Client: A tyrosine sits on a target strand, with the nanobody's CDR3 loop lying alongside it. The target is a Bacillus resolvase/invertase-type recombinase catalytic domain-containing protein, possibly just one domain of it.

Target sequence: MIYGYVRKSSEIQKPMLLKNIEELNQAGAEKVYCEIASESSEEKQALNELIAGLKSGDEVYLLGFNHLSRNESEVKSILEEIKARGAETKVLTK

Starting nanobody: EVQLVESGGGLVQPGGSLTLSCAASGSISIFNEVAWYRQAPGKKRELVAGITKGGSTNYMDSVKGRFTISRDNAKNSVYLQMNSLRAEDTAVYYCAAMLRKSERFSIFYWGQGTLVTVSS

Backbone model:
């Protein structure tokens, strides 16, 4: 299955969130997890639920790695976990 | 796992009518919103019509008065009635649904689309 993931840090970004969801679907994401959450992994419930359900052959579409985290080492750790579940990550470019 | 399946697309003459259906493999009533989007060749996807769990509807300007979105929980479906069809309505139509998991976490589901062609 092709998943999408999008995160914003505040409610004021909510109109942009909807536009991002549409962009991910247009690229092929069938199911898009979205959330408004801080950088804390405890608060990224949508990302955690998405990762927990990944199976071999799945794909995760992102509009940018900053959706996973602003911390580069955390981004790398998340990408390794996705890959360890047999899934692949694709960053979409405009 | 919930899946959305669109049906009812086809070829129709200008001024004609079609009814699109969106069926859920689970219950359609769990979704906070269900909407129809469309994408014409070479164009960006656009929101056509939406219906909330409470029955409130919204339409893009160019389809107001011609298209009607409705929900039938007994038939587990959402419909788009399209009347007075024009060539510019030619597109692939997608059903989308939003499930609110919490105040800050939602999941959006998308169908595979159904083609509507309006041509003489």
């Amino acid at each position: 299955m092709i998943y999408g993931y999008v995160r914003k840090s505040s409610e004021i970004q909510k109109p942009m969130l909807l536009k991002n969801i549409e962009e991910l679907n247009q690229a092929g994401a069938e199911k898009v997890y979205c959330e408004i959450a801080s950088e804390s992994s405890e608060e990224k419930q949508a990302l955690n639920e998405l990762i927990a359900g990944l199976k071999s052959g799945d794909e995760v579409y992102l509009l940018g790695f900053n959706h996973l985290s602003r911390n580069e080492s955390e981004v790398k750790s998340i990408l390794e976990e996705i890959k360890a579940r047999g899934a692949e990550t694709k960053v979409l470019t405009k | 796992e919930v899946q959305l399946v669109e049906s009812g697309g086809g070829l129709v003459q200008p001024g004609g009518s079609l009814t699109l259906s969106c069926a859920a493999s689970g219950s359609i009533s769990i979704f906070n919103e269900v909407a129809w989007y469309r994408q014409a060749p070479g164009k960006k996807r656009e929101l056509v019509a939406g219906i909330t769990k409470g029955g409130s509807t919204n339409y893009m300007d160019s389809v107001k008065g011609r298209f009607t979105i409705s929900r039938d929980n007994a038939k587990n479906s959402v419909y788009l009635q399209m009347n007075s069809l024009r060539a510019e309505d030619t597109a692939v139509y997608y059903c989308a649904a939003m499930l609110r998991k919490s105040e800050r976490f939602s999941i959006f589901y998308w169908g595979q689309g159904t083609l509507v062609t309006v041509s003489s």

How do they fit together?

Consultant: The structures and binding effects here are all computed, with no experimental measurements behind them. Numbering runs sequentially along each chain, without an antibody scheme.

That tyrosine is Y33. Binder R104, S106, F108 and W110 form backbone hydrogen bonds with target I36, C34, V32 and E30, respectively, like an extra strand joining a sheet. Binder F105 and I107 rest against Y33, while F108 and W110 face the target helix carrying I21 and N25.

Client: Binder S102 only grazes target Q45. Following S102T, how does the design compare with the start?

Consultant: It is predicted to bind comparably. Threonine also just brushes Q45, so its extra methyl group probably has little to do. The starting sequence remains the working design.

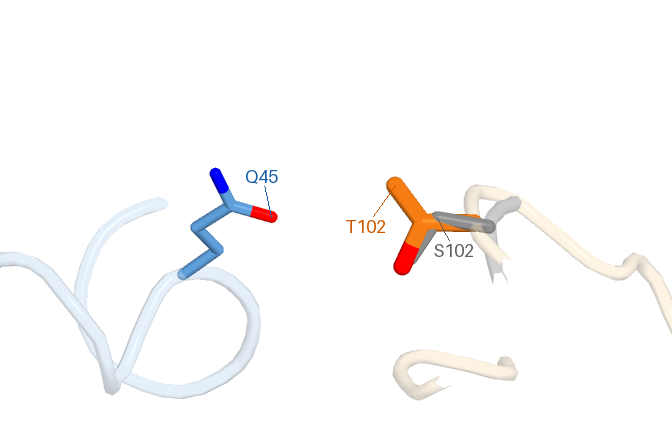
S102T beside target Q45, with the old side chain gray, the new one orange and the target blue. Throughout, dashed lines are the polar contacts of just the one model drawn; the description keeps to bonds found in a majority of the models.

Client: Binder F105 nestles among target Y33, Q45, A46 and E49, and binder Y109 lies against target K31. Does binding go up, down or stay flat with F105L and Y109N?

Consultant: Sharply down in the prediction. No reliable bound arrangement emerges, so there are no new contacts to describe. Losing both aromatic rings may remove too much packing surface, though their shares cannot be separated here.

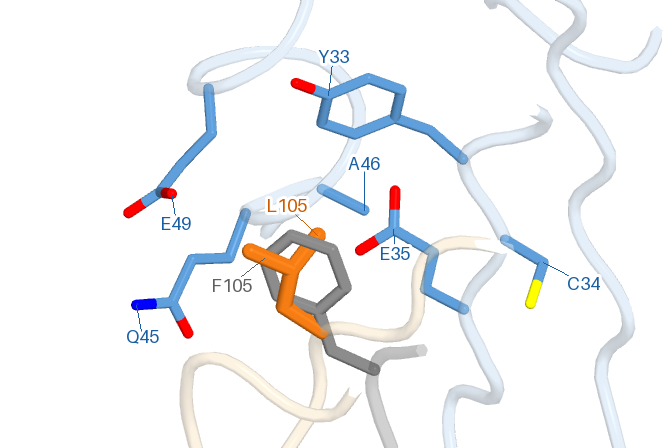
F105L with target Y33, Q45, A46 and E49.

Client: Binder M98 has no consistent target contact, while F108 touches target L18, I21 and C34. Would M98E with F108Y hurt binding?

Consultant: No, the pair is predicted to help, and it enters the working design. Y108 touches I21 and C34 and keeps the backbone bond to target V32, while E98 finds no regular partner. These contacts don't explain the gain or show which replacement supplies it.

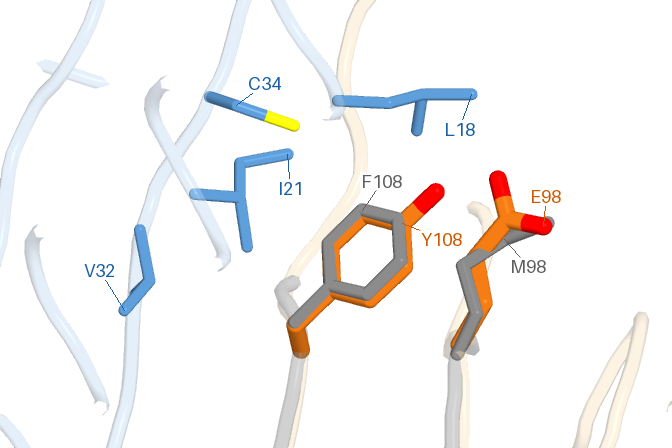
F108Y and M98E with target L18, I21, V32 and C34.

Client: Binder Y109 leans on target K31. Is Y109M an improvement?

Consultant: Yes, a predicted improvement, and it is carried forward. Methionine still lies against K31, although binder I107 loses its contact with that lysine. A flexible nonpolar chain may fit the lysine's hydrocarbon stem more comfortably, but the contacts offer no clear explanation.

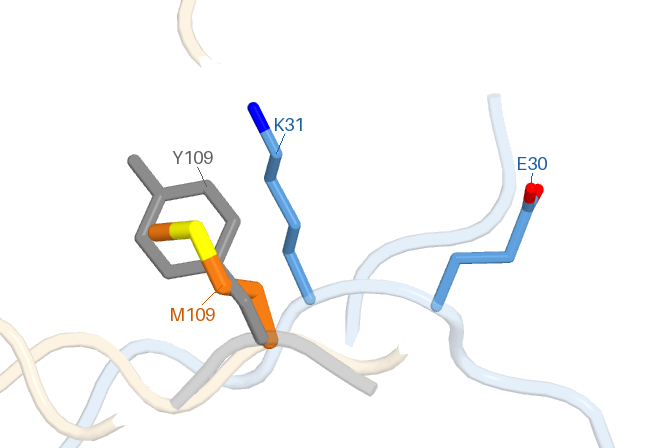
Y109M beside target E30 and K31.

Client: Binder R100 sits near target K14, both positively charged, and F105 occupies the patch beside target Y33. With R100W and F105P, would the nanobody hold the target more tightly or less?

Consultant: Much less tightly, by prediction, with no dependable placement on the target. Proline removes the aromatic ring and constrains the backbone, which could disrupt strand pairing. The bulky tryptophan might also contribute, despite removing a like charge.

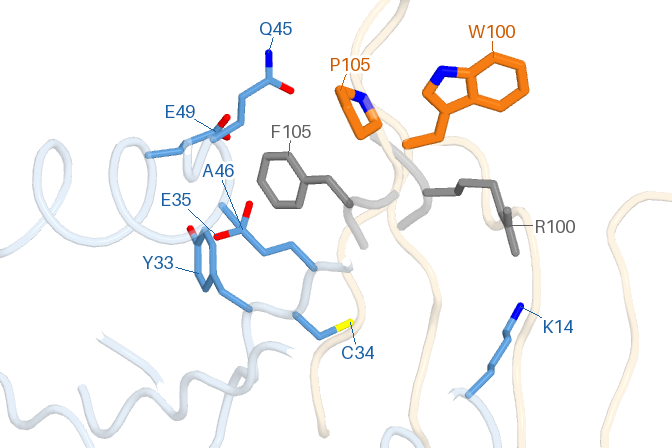
F105P and R100W laid onto the earlier design's pose, with target K14, Y33, Q45, A46 and E49.

Client: Binder R104 rests on target I36, with a backbone pairing and a further hydrogen bond to its backbone. How does R104S, together with R100H near target K14, compare with the working design?

Consultant: It is expected to bind more weakly. S104 keeps the backbone pairing and contact with I36 but loses the further bond, and H100 has no steady partner. Any relief from repulsion seems insufficient to offset what the arginines provide.

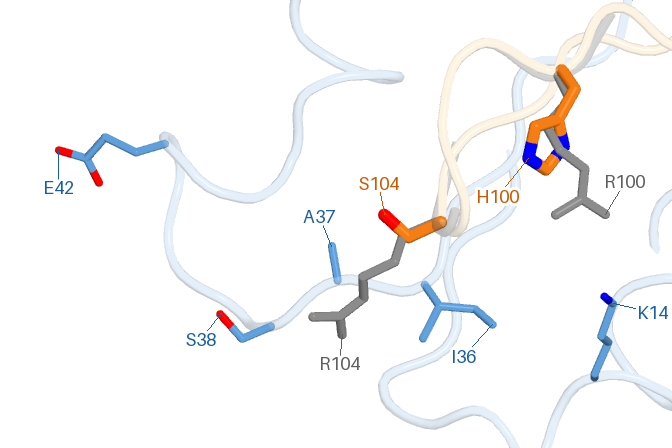
R104S and R100H with target K14, I36, A37, S38 and E42.

Client: In the working design, binder Y108 reaches target L18, I21 and C34. How does binding compare following Y108I?

Consultant: It is predicted to be worse. Isoleucine retains I21 and the backbone bond to target V32, but no longer reaches L18 or C34. A short, branched side chain probably covers this surface less well than a ring.

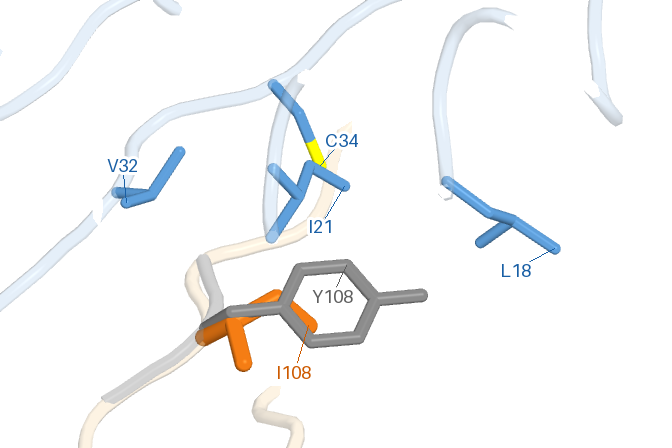
Y108I with target L18, I21, V32 and C34.

Client: Take those same binder residues, R104 on target I36 and Y108 on L18, I21 and C34. With R104F and Y108W, is binding up, down or flat?

Consultant: Up, in the prediction, and both join the working design. F104 lies against target E11 and I36, W108 against I21, and both retain their backbone pairing. In the binder framework, R45 gains a backbone hydrogen bond to target Q26, and W110 a hydrogen bond to N25. The broad rings may seat the loop better, but neither can be credited alone.

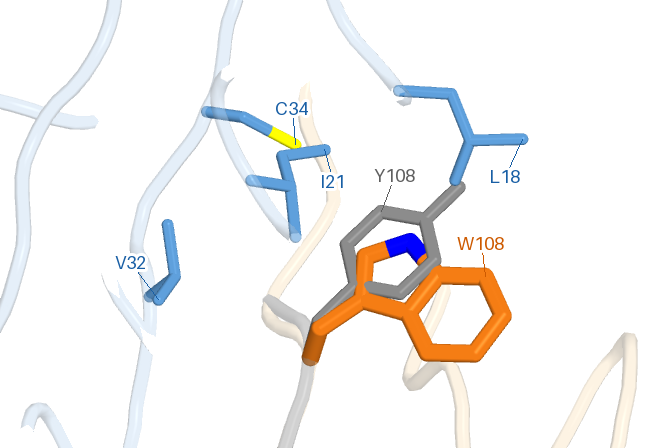
Y108W with target L18, I21, V32 and C34.

Client: Binder W108 now touches target I21 and pairs with the V32 backbone. Would W108N hurt?

Consultant: Yes, it's predicted to hurt badly, leaving the binder's position uncertain. Small, polar asparagine is presumably a poor cover for the nonpolar surface around I21, even though its backbone could in principle make the same bond.

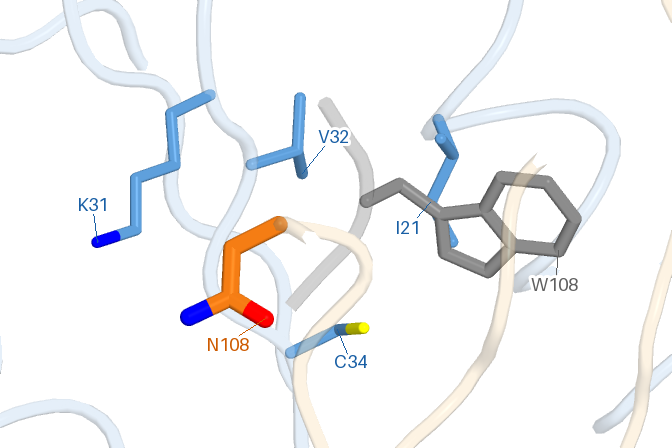
W108N with target I21, K31, V32 and C34.

Client: Binder F105 contacts target Y33, Q45, A46 and E49, while S106 pairs with the backbone of target C34. Does F105W with S106F improve binding?

Consultant: No, predicted binding is about level, so the working design stands. W105 keeps those contacts and hydrogen-bonds to Q45. F106 keeps its pairing and adds packing against target L17, I21, C34 and I36.

Elsewhere, binder E98 gains a salt bridge to target K14 and W108 reaches L18, but binder K101 loses its bridge to target E49 and F104 leaves E11. The gains and losses may cancel.

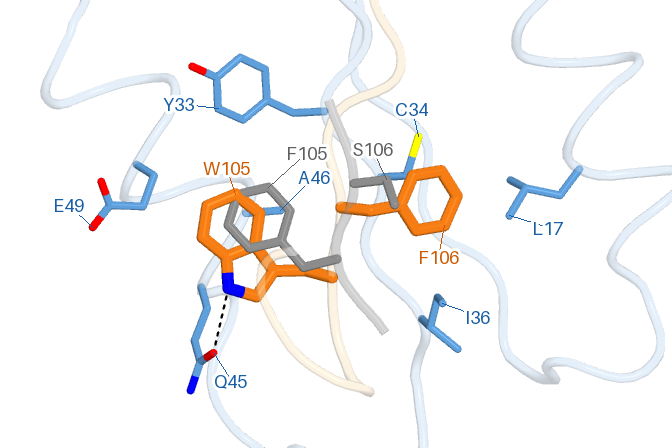
F105W and S106F with target L17, Y33, C34, I36, Q45 and E49.

Client: Starting again from binder F105 beside target Y33 and S106 paired with C34, would F105M with S106G be better or worse?

Consultant: Worse, according to the prediction. M105 holds target Q45, A46 and E49 but loses Y33, while G106 preserves the backbone bond. The missing ring, glycine's extra flexibility, or both could be responsible.

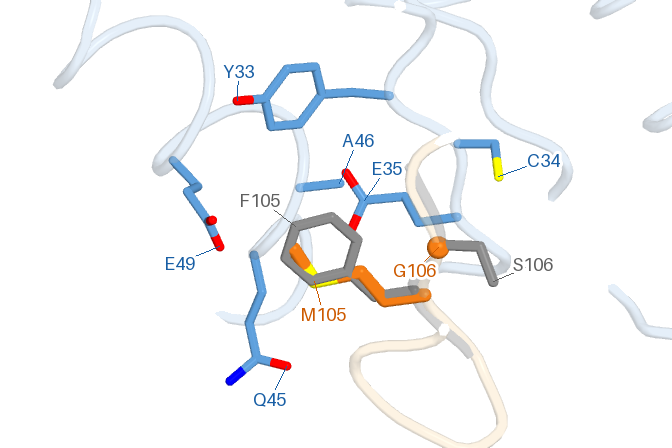
F105M and S106G with target Y33, C34, Q45, A46 and E49.

Client: Binder K101 forms a salt bridge with target E49, and R100 lies near target K14. Is a design with R100W and K101Y stronger or weaker?

Consultant: Far weaker, as modelled, and it settles into no trustworthy pose. Tyrosine cannot replace the salt bridge, and adjacent bulky rings may distort the loop. R100W also appears in an earlier large loss, but is isolated in neither case.

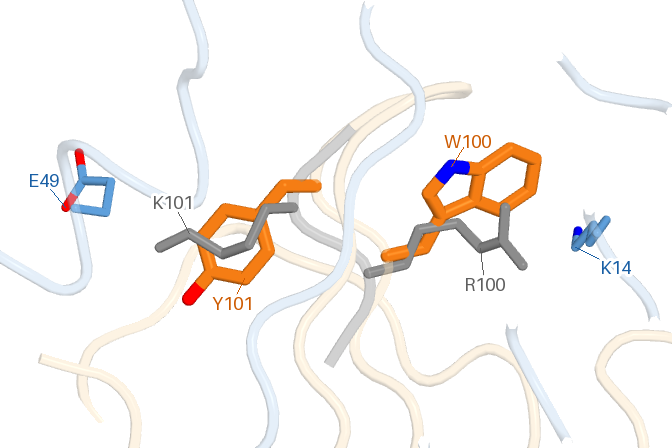
K101Y and R100W with target K14 and E49.

Client: Binder F104 covers target E11 and I36, and F105 the patch by Y33. Following F104I and F105I, how does the design compare?

Consultant: It is predicted to bind less well than the working design. I104 keeps I36 and its backbone bond but loses E11, and I105 touches only target Q45. Isoleucine is nonpolar too, so the likely shortfall is in shape and reach.

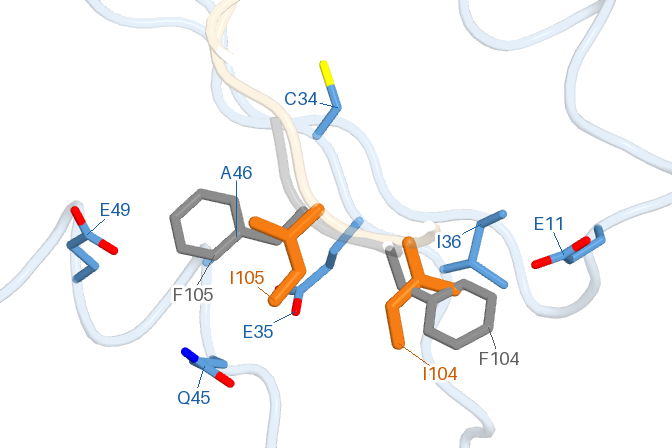
F105I and F104I with target E11, I36, Q45, A46 and E49.

Client: What about F105L alone, replacing the binder ring that meets target Y33, Q45, A46 and E49: up, down or flat?

Consultant: Predicted binding goes a long way down. Leucine retains Q45 and A46 but loses Y33 and E49. This isolates position 105 and suggests that a flat ring spanning the patch matters. The contacts don't explain why the isoleucine pair suffers less.

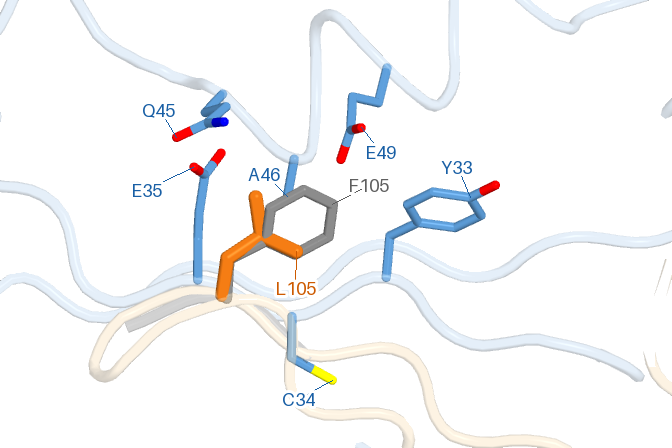
F105L amid target Y33, C34, E35, Q45, A46 and E49.

Client: Binder M109 now only skims target E30 and K31, while F105 still meets Y33 and its surroundings. Would F105Y with M109N hurt?

Consultant: Yes, it's expected to hurt. Y105 touches target Q45, A46 and E49 and hydrogen-bonds to E49, and N109 bonds to K31, but the Y33 contact disappears. The hydroxyl may shift the ring, and new polar bonds may not repay the cost of shedding water. Either replacement could account for the loss.

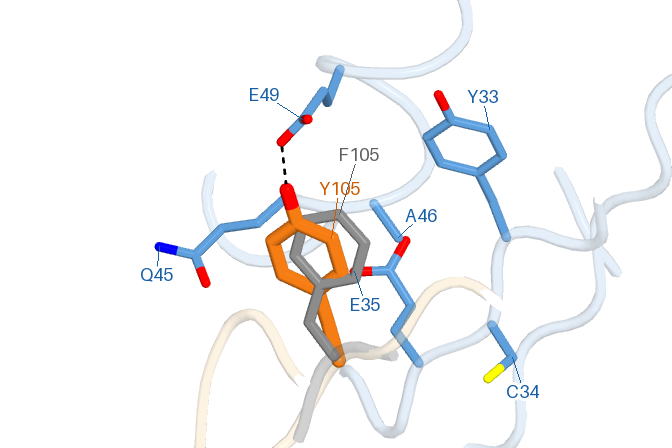
F105Y with target Y33, Q45, A46 and E49.

Client: F104R and M109Y restore starting residues where the binder rests on target E11 and I36 and skims E30 and K31. Is that an improvement?

Consultant: No, a predicted regression. R104 makes a salt bridge to E11 and regains its extra bond to the I36 backbone, and binder Y109 and I107 touch K31. However, binder W110 loses its packing against target V32. An exposed salt bridge may be worth less than the working design's nonpolar fit.

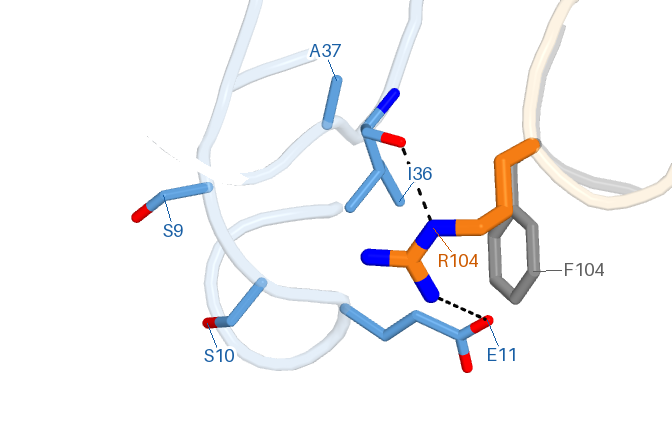
F104R with target S9, S10, E11, I36 and A37.

Client: With binder F104 again on target E11 and I36, and M109 near K31, would F104N plus M109Y be better or worse?

Consultant: The prediction is worse. N104 keeps I36 but loses E11, and Y109 lies against K31. Binder Q112 gains a hydrogen bond to target E30, but W110 loses packing with I21 and V32 and its hydrogen bond to N25. These loop replacements may loosen the neighboring framework's fit.

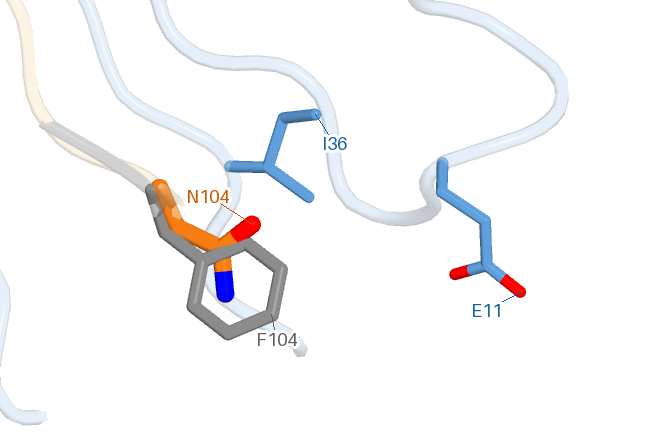
F104N beside target E11 and I36.

Client: Suppose F104N, at that E11 and I36 contact, comes with W108Y, where the binder meets target I21. Stronger or weaker?

Consultant: Weaker, as computed. N104 again keeps only I36. Y108 reaches target L18, I21 and C34, yet the hydrogen bonds from binder R45 to Q26 and W110 to N25 disappear. Those bonds arrive with F104 and W108, which suggests that one or both rings help position the framework.

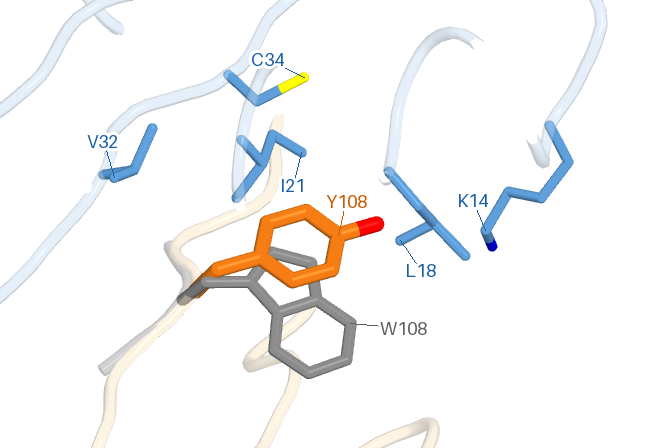
W108Y with target K14, L18, I21, V32 and C34.

Client: Which design comes out best overall?

Consultant: The working design carrying M98E, R104F, F108W and Y109M. It is predicted to bind far better than the start, with a confidently modelled interface.

Its sequence: EVQLVESGGGLVQPGGSLTLSCAASGSISIFNEVAWYRQAPGKKRELVAGITKGGSTNYMDSVKGRFTISRDNAKNSVYLQMNSLRAEDTAVYYCAAELRKSEFFSIWMWGQGTLVTVSS

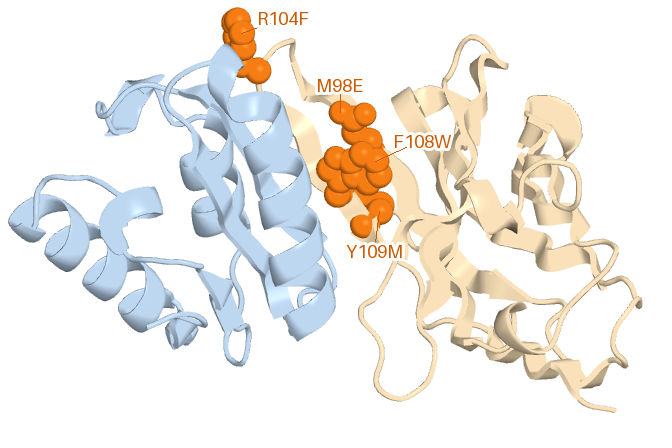
The final complex, with the target pale blue, the binder pale orange and side chains that differ from the start as orange spheres.

Client: So what does this target want from a binder?

Consultant: The predictions favor a strand whose positions 104, 106, 108 and 110 pair with the target backbone from I36 to E30, with aromatic side chains on both faces. Binder 105 does best with a ring that reaches target Y33: phenylalanine, or tryptophan, which is tolerated alongside S106F. Position 108 favors an aromatic ring over target I21, and the best combination has W108 with F104 against I36. Methionine is preferred to tyrosine at 109, while the value of E98 remains unresolved.

They also favor leaving binder K101 available for target E49 and preserving the framework contacts of W110, though that evidence is indirect. The clearest things to avoid are leucine at 105 and asparagine or isoleucine at 108. Proline at 105 and tryptophan at 100 are suspect, but appear only with other replacements. Added hydrogen bonds or salt bridges do not reliably raise predicted binding when packing is lost in exchange.